# Designing a minibinder for a Vibrio YfiR family protein

A phenylalanine in a loop of this YfiR family protein from Vibrio offers an aromatic ring beside a helical surface of nonpolar and basic residues. A helical minibinder of 73 residues is modelled against this site. All structures here are generated by a model, and the effects on binding are predicted from them, not measured.

Target sequence: MSFKSSSRWVTAIFSALLLFSPNVAGANFKPFQIKAVYIFRIANFVRWDNEDTKQTLTFCVEGAPKIKKVLGSIIEGKTIRSMPLQLGQLKISKSCDIVFIAQKDAKDMMTGDTLHRLTISDKKEFSKYGGVIELQTVSNKIKPKINLENAHLGNYTIGSNLLRIAVVEGY

Starting binder: SERERLRRELERYVRAVERAVERLEAGEGTKGDVYLAFHDAYNYAQNSDLAEEDANEFEEIMDEFDQRLLAQN

Computed backbone of the complex, before any changes:
């Protein structure tokens, strides 16, 4: 880049050098933060069969402490359709309505009653384990992939607005 | 124009992010509120045919908001 030496241009170059101050790479929206947002947003598109008598909507996050922490801050003091939102634990509570399972735990945890819950994971081919919603990375975007056959084991309905933006399988 | 319409809508999302960050800094909101506003803004930007200049400005201001978010404990 050509450079002219004058008092006006010295001031401009000094300002340009200040604009080159290093910003930390990765100051972007992190994948675990985006996943936590998706877990919350997905719940808005799902209706549980027992909502008339439901006192809370419970999110359980297994094997993903960073996602759990962000999700906790998202749901704090919030409701979905007048249901207060809370975190739970799958091992302690049978009241988990939505269960996020980290990819490392998906093979072992997709058994028994968990198969009847609204399950979400970043595990590749999650539906092969009976999983309902896989959070895929496609062209550097997170995109939900939903298996409707596996969803039919549960007592909830996935709304058309979510299905419209998802990759849908298992009709 | 189409560019102007897309830019105005982008600015609405950016203002929502700004409000969420300001509320957090004032102790009236949570980091989660900021993450929700971030998601809406990035989602709009990714799905819109923004002019290159507008997309670049968006990324710069979002980086500034991220720095303000990181400064909160």
């Amino acid at each position: 880049m050509s450079f002219k030496s004058s008092s006006r241009w010295v001031t401009a170059i000094f300002s340009a050098l200040l604009l080159f101050s290093p910003n930390v790479a990765g100051a972007n929206f992190k994948p675990f933060q985006i996943k936590a947002v998706y877990i919350f947003r997905i719940a808005n598109f799902v209706r549980w069969d027992n909502e008339d008598t439901k006192q809370t909507l419970t999110f359980c996050v297994e094997g993903a402490p960073k996602i759990k922490k962000v999700l906790g801050s998202i749901i704090e003091g919030k409701t979905i359709r007048s249901m207060p939102l809370q975190l739970g634990q799958l091992k302690i509570s049978k009241s988990c309505d939505i269960v996020f399972i980290a990819q490392k735990d998906a093979k072992d945890m997709m058994t028994g009653d968990t198969l009847h819950r609204l399950t979400i994971s970043d595990k590749k081919e999650f539906s092969k384990y009976g999983g309902v919603i896989e959070l895929q990375t496609v062209s550097n975007k997170i995109k939900p992939k939903i298996n409707l056959e596996n969803a039919h084991l549960g007592n909830y309905t996935i709304g058309s607005n979510l299905l419209r933006i998802a990759v849908v399988e298992g009709y | 124009s189409e560019r102007e319409r897309l830019r105005r809508e982008l600015e609405r999302y950016v203002r929502a992010v700004e409000r969420a960050v300001e509320r957090l800094e004032a102790g009236e909101g949570t980091k989660g509120d900021v993450y929700l506003a971030f998601h809406d803004a990035y989602n709009y930007a990714q799905n819109s045919d923004l002019a290159e200049e507008d997309a670049n400005e968006f990324e710069e201001i979002m980086d500034e908001f991220d720095q303000r978010l990181l400064a909160q404990n």

At the outset, the binder's second helix supplies most of the interface. Its Tyr35 and His39 both touch that target phenylalanine, Phe29, while its Asp33 and Asp40 form salt bridges with target Lys78 and Arg41. Each design makes one mutation in the baseline, meaning the best binder so far.

## Design 1: Leu36 to Phe

In the predictions, mutating binder Leu36 to Phe appears to compromise binding severely. The leucine, in the second helix, lies against target Val37, Phe40 and Ile74, whereas the variant cannot be placed with confidence. Phenylalanine is also hydrophobic, so the likely difficulty is fitting its larger, rigid ring.

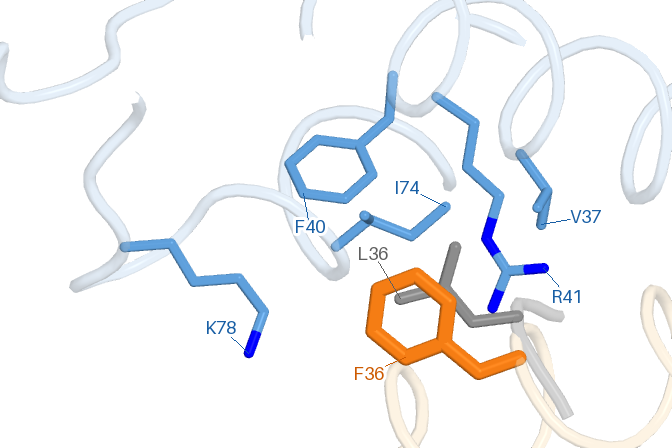
Binder Leu36 to Phe near target Val37, Phe40 and Ile74, with the old side chain gray, the new one orange and target residues blue. Only one of the repeated predictions is pictured each time, with dashes for its possible hydrogen bonds; the discussion ignores those that don't recur across predictions.

## Design 2: Asp33 to Gln

The predicted effect of binder Asp33 to Gln, judged against the baseline, is a reduction in binding. Aspartate at this second-helix position pairs with target Lys78. Glutamine is longer and uncharged, so it cannot form that salt bridge, which may be why no reliable pose emerges.

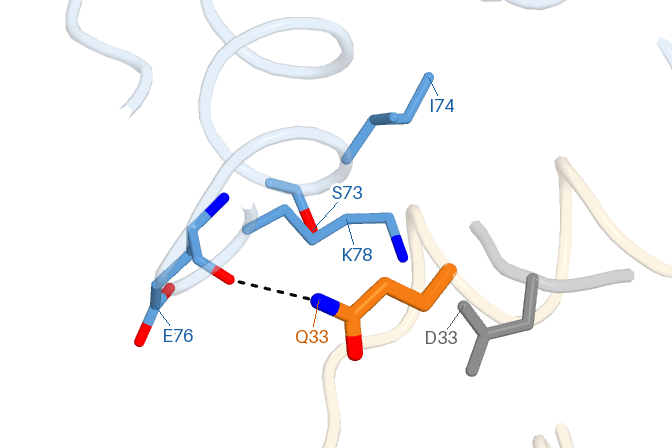
Binder Asp33 to Gln near target Ile74, Glu76 and Lys78.

## Design 3: Gly32 to Ser

With binder Gly32 changed to Ser, modelled binding appears greatly diminished. The glycine's backbone, early in the second helix, hydrogen-bonds to target Ser73. The variant's placement is uncertain, but so close an approach plausibly leaves no room for a side chain.

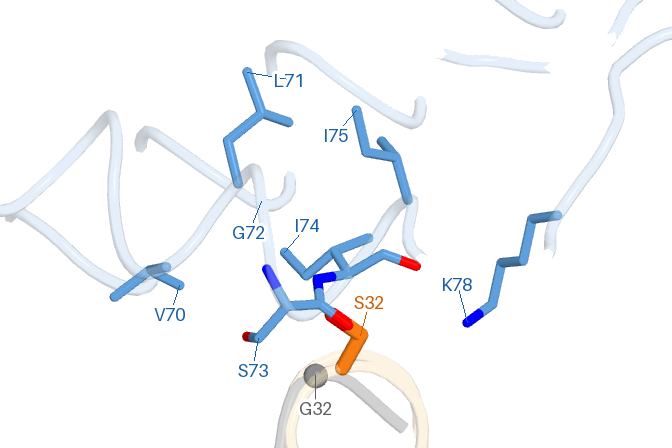
Binder Gly32 to Ser, laid onto the earlier pose, near target Val70, Ser73 and Ile74.

## Design 4: His39 to Phe

Given binder His39 to Phe, the model would expect much improved binding. Histidine, midway along the second helix, rests on target Phe29, Val37 and Tyr38. Phenylalanine keeps all three and adds Ile34 as the pose shifts. A nonpolar ring probably suits this hydrophobic patch better than an imidazole, whose nitrogens need polar partners. Phe39 enters the baseline.

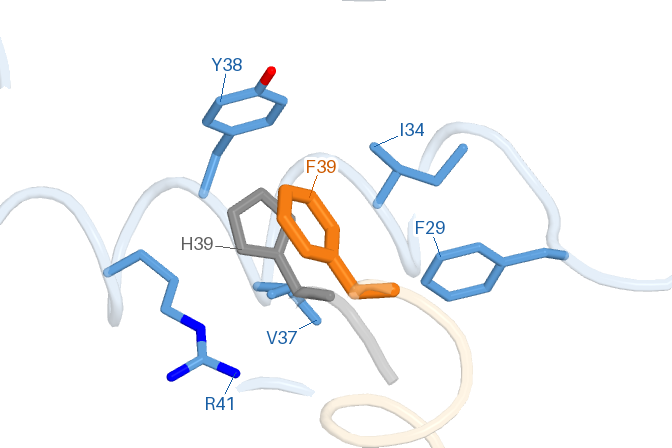
Binder His39 to Phe among target Phe29, Ile34, Val37 and Tyr38.

## Design 5: Phe39 to Val

Mutating binder Phe39 to Val is predicted to weaken binding sharply. The ring's contacts with target Phe29, Ile34, Val37 and Tyr38 give way to an uncertain pose. Hydrophobicity alone seems insufficient: valine is probably too short to span the patch, and it is less comfortable in a helix.

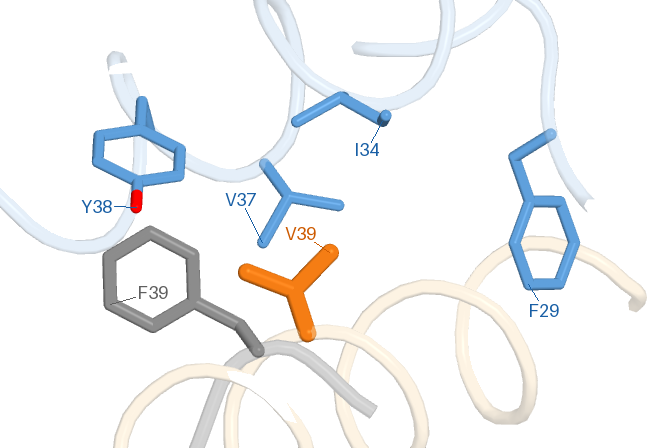
Binder Phe39 to Val beside target Phe29, Ile34, Val37 and Tyr38.

## Design 6: Phe39 to Ser

The computed effect of binder Phe39 to Ser is a large reduction in binding. Serine still touches target Phe29 and Val37 but loses Ile34 and Tyr38. The pose moves, and binder Tyr35 loses its hydrogen bond to target Gln33. Together, the variants at this position suggest a need for both bulk and nonpolar character.

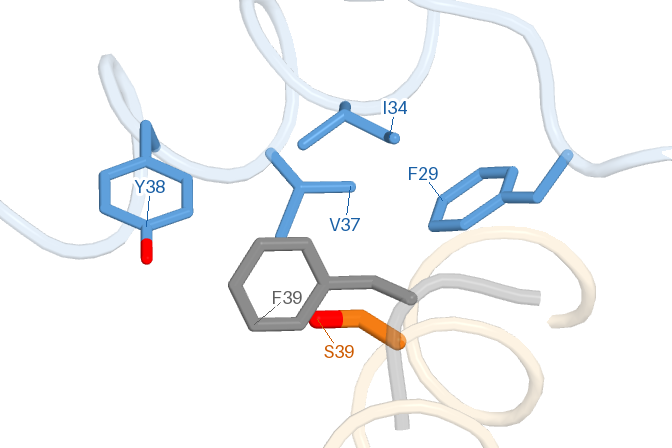
Binder Phe39 to Ser beside target Phe29, Ile34, Val37 and Tyr38.

## Design 7: Glu64 to Pro

In the presence of binder Glu64 to Pro, predicted binding is diminished. Neither residue at this third-helix position touches the target consistently, although the pose shifts and binder Leu70 reaches target Asn28. Proline lacks the backbone NH that a helix uses for hydrogen bonding, so distortion of the binder is a plausible cause.

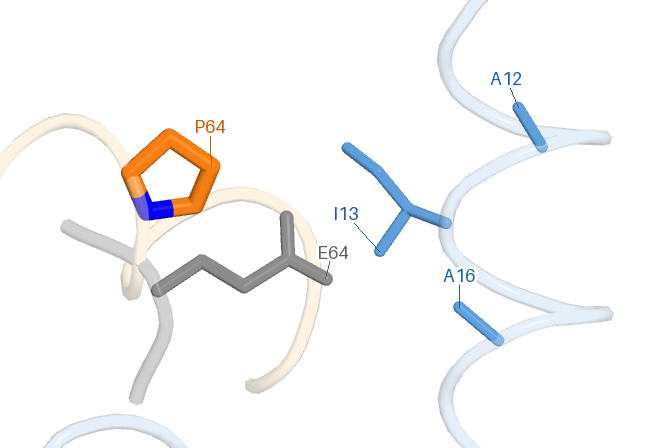
Binder Glu64 to Pro, shown with target Ala12, Ile13 and Ala16.

## Design 8: Glu57 to Leu

Given binder Glu57 to Leu, the model would expect weaker binding. This third-helix position has no persistent target partner before or after it trades a charge for a nonpolar group. The binder repositions, bringing its Ile61 against target Ile13, but the contacts do not explain the decline.

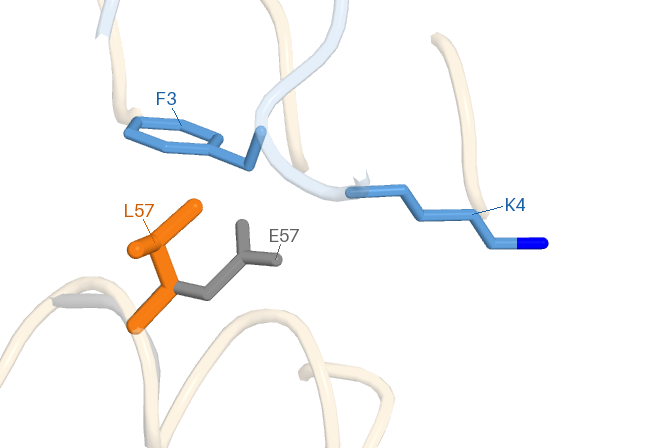
Binder Glu57 to Leu, with the old binder laid onto the new pose, shown with target Phe3 and Lys4.

## Design 9: Asp33 to Thr

In the predictions, binder Asp33 to Thr appears to compromise binding heavily. Aspartate's salt bridge to target Lys78 is again impossible, and the pose is unresolved. Both neutral replacements fare poorly, which points to the charge. Threonine's branching near the backbone may also strain the helix.

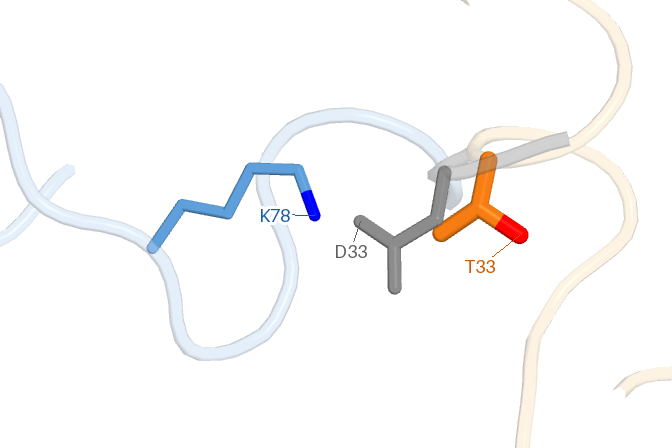
Binder Asp33 to Thr near target Lys78.

## Design 10: Leu36 to Asp

The predicted effect of binder Leu36 to Asp is a steep reduction in binding. Leucine's packing against target Val37, Phe40 and Ile74 is replaced by no dependable arrangement. Burying a carboxylate there would probably be costly, despite the basic residues nearby. Considered with the phenylalanine variant, this suggests that both shape and hydrophobicity matter.

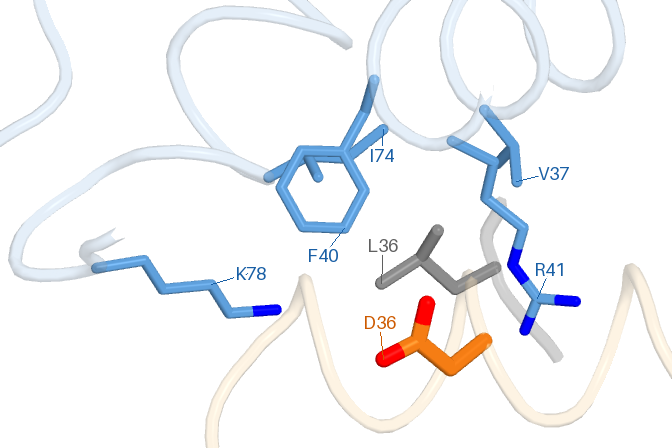
Binder Leu36 to Asp near target Val37, Phe40, Arg41, Ile74 and Lys78.

## Design 11: Met62 to Tyr

With binder Met62 changed to Tyr, modelled binding appears greatly enhanced. Methionine, in the third helix, only grazes target Asn28. Tyrosine packs against Asn28 and Phe29 and hydrogen-bonds to Gln33 and the Lys30 backbone. A ring bearing a hydroxyl seems well matched to this mixed aromatic and polar surface.

The pose also shifts. Binder Tyr42 gains packing on target Ile34 and a hydrogen bond to the Ile142 backbone, while binder Tyr35 trades target Phe29 for Ile74. Binder Thr30 and Gly32 lose their hydrogen bonds to target Ser73, so those bonds appear dispensable in this arrangement. Tyr62 joins Phe39 in the baseline.

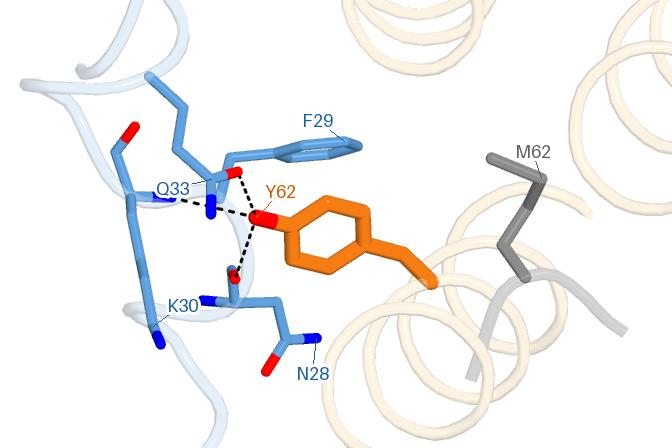
Binder Met62 to Tyr beside target Asn28, Phe29, Lys30 and Gln33.

## Design 12: Tyr35 to Leu

Given binder Tyr35 to Leu, the model would expect far weaker binding. This second-helix tyrosine covers target Gln33, Val70 and Ile74. Leucine keeps Gln33 but exchanges the others for Phe29 and Val37.

As the binder moves, its hydrogen bonds to target Ser73 return and its Phe39 picks up target Phe29. However, binder Tyr42 loses target Ile34 and Ile142, and binder Gln46 loses a backbone hydrogen bond to target Lys141. The tyrosine's reach may therefore help seat the whole helix.

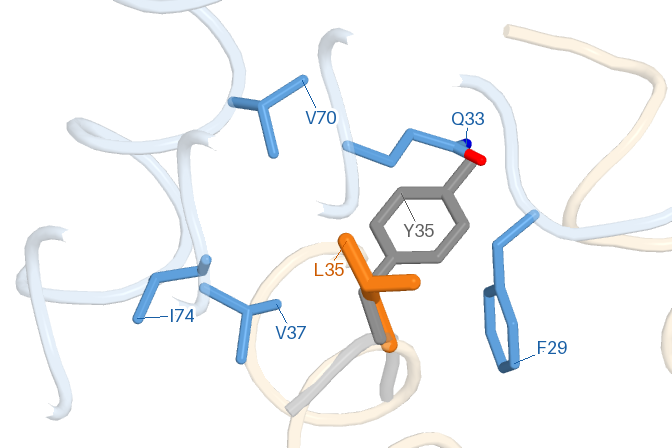
Binder Tyr35 to Leu, with the old binder laid onto the new pose, near target Phe29, Gln33, Val37, Val70 and Ile74.

## Design 13: Ala55 to Leu

In the predictions, binder Ala55 to Leu appears to be neutral. Neither side chain at this third-helix position makes a lasting target contact, so the added bulk apparently finds no partner. The baseline keeps alanine.

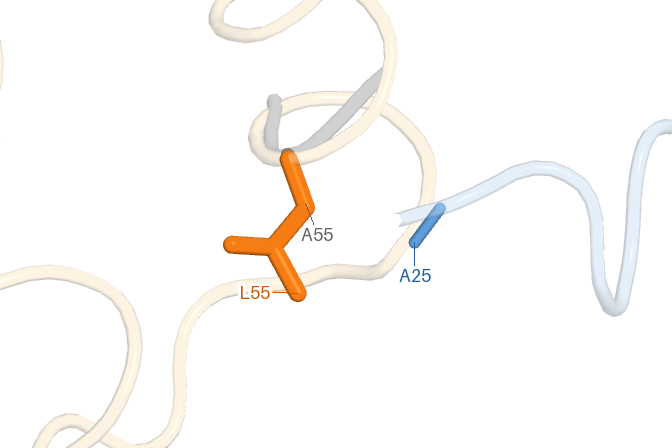
Binder Ala55 to Leu, with the old binder laid onto the new pose, near target Ala25.

## Design 14: Asp63 to Glu

The computed effect of binder Asp63 to Glu on binding is about neutral. Aspartate, in the third helix, rests against target Asn28, which the longer glutamate merely brushes. The charge is conserved, and the looser contact seems to cost little. Aspartate stays.

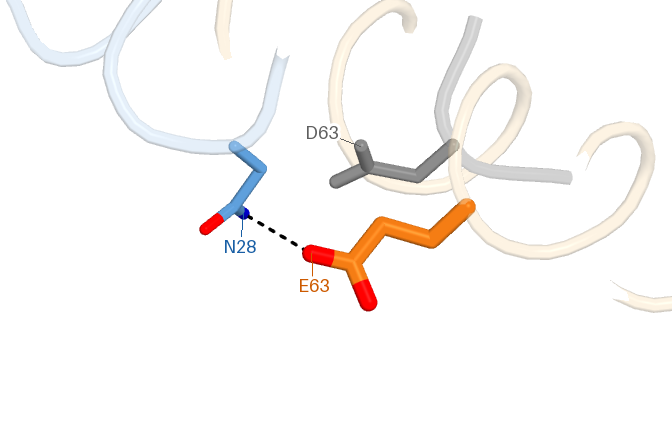
Binder Asp63 to Glu beside target Asn28.

## Design 15: Glu59 to Asn

In the presence of binder Glu59 to Asn, predicted binding is enhanced. Glutamate, in the third helix, simply packs against target Asn28. Asparagine retains that contact, adds a hydrogen bond to Asn28 through its own backbone, and hydrogen-bonds to the target backbone at Val24, Gly26 and Ala27. Unlike a carboxylate, its amide can both donate and accept hydrogen bonds, which probably suits an exposed loop backbone.

Elsewhere, binder Phe38 meets target Phe29, binder Ala55 meets target Ala25, and binder Asn56 hydrogen-bonds to target Asn23. Asn59 is carried forward.

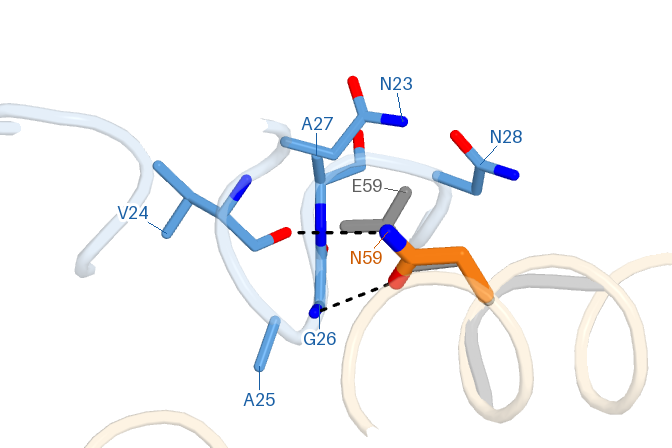
Binder Glu59 to Asn, with the old binder laid onto the new pose, along the target loop from Asn23 to Asn28.

## The resulting binder

The best design combines His39 to Phe, Met62 to Tyr and Glu59 to Asn. It is predicted to bind far better than the starting binder, and its interface is modelled with confidence.

Final binder: SERERLRRELERYVRAVERAVERLEAGEGTKGDVYLAFFDAYNYAQNSDLAEEDANEFNEIYDEFDQRLLAQN

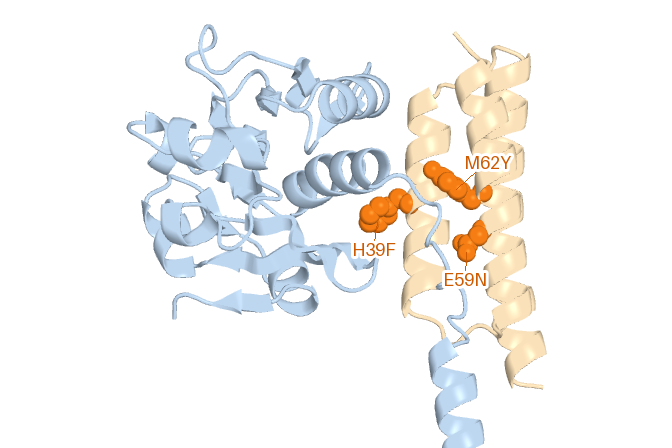
The final complex, with the target pale blue, the binder pale orange and side chains that differ from the start as orange spheres.

## What this target asks of a binder

The predictions favor a nonpolar core on the binder's second helix: tyrosine at 35 reaching target Val70 and Ile74, leucine at 36 against Val37, Phe40 and Ile74, and phenylalanine at 39 over Ile34, Val37 and Tyr38. On the third helix, they favor tyrosine at 62 against target Phe29 and Gln33, and asparagine at 59 to engage the loop backbone.

Binder Phe38, Tyr42 and Phe58 also pack around target Phe29, while binder Asp40 and Asp66 pair with target Arg41 and Lys30, although none of these is tested by mutation. Glycine at 32 and aspartate at 33 are preferred in the earlier poses and are prudent to keep, though their original contacts are absent from the final interface.

The changes to avoid, by these predictions, are smaller side chains at 35 or 39, a ring or a negative charge at 36, proline at 64 and leucine at 57. Lengthening the side chain at 55 or 63, as tried here, brings no expected benefit.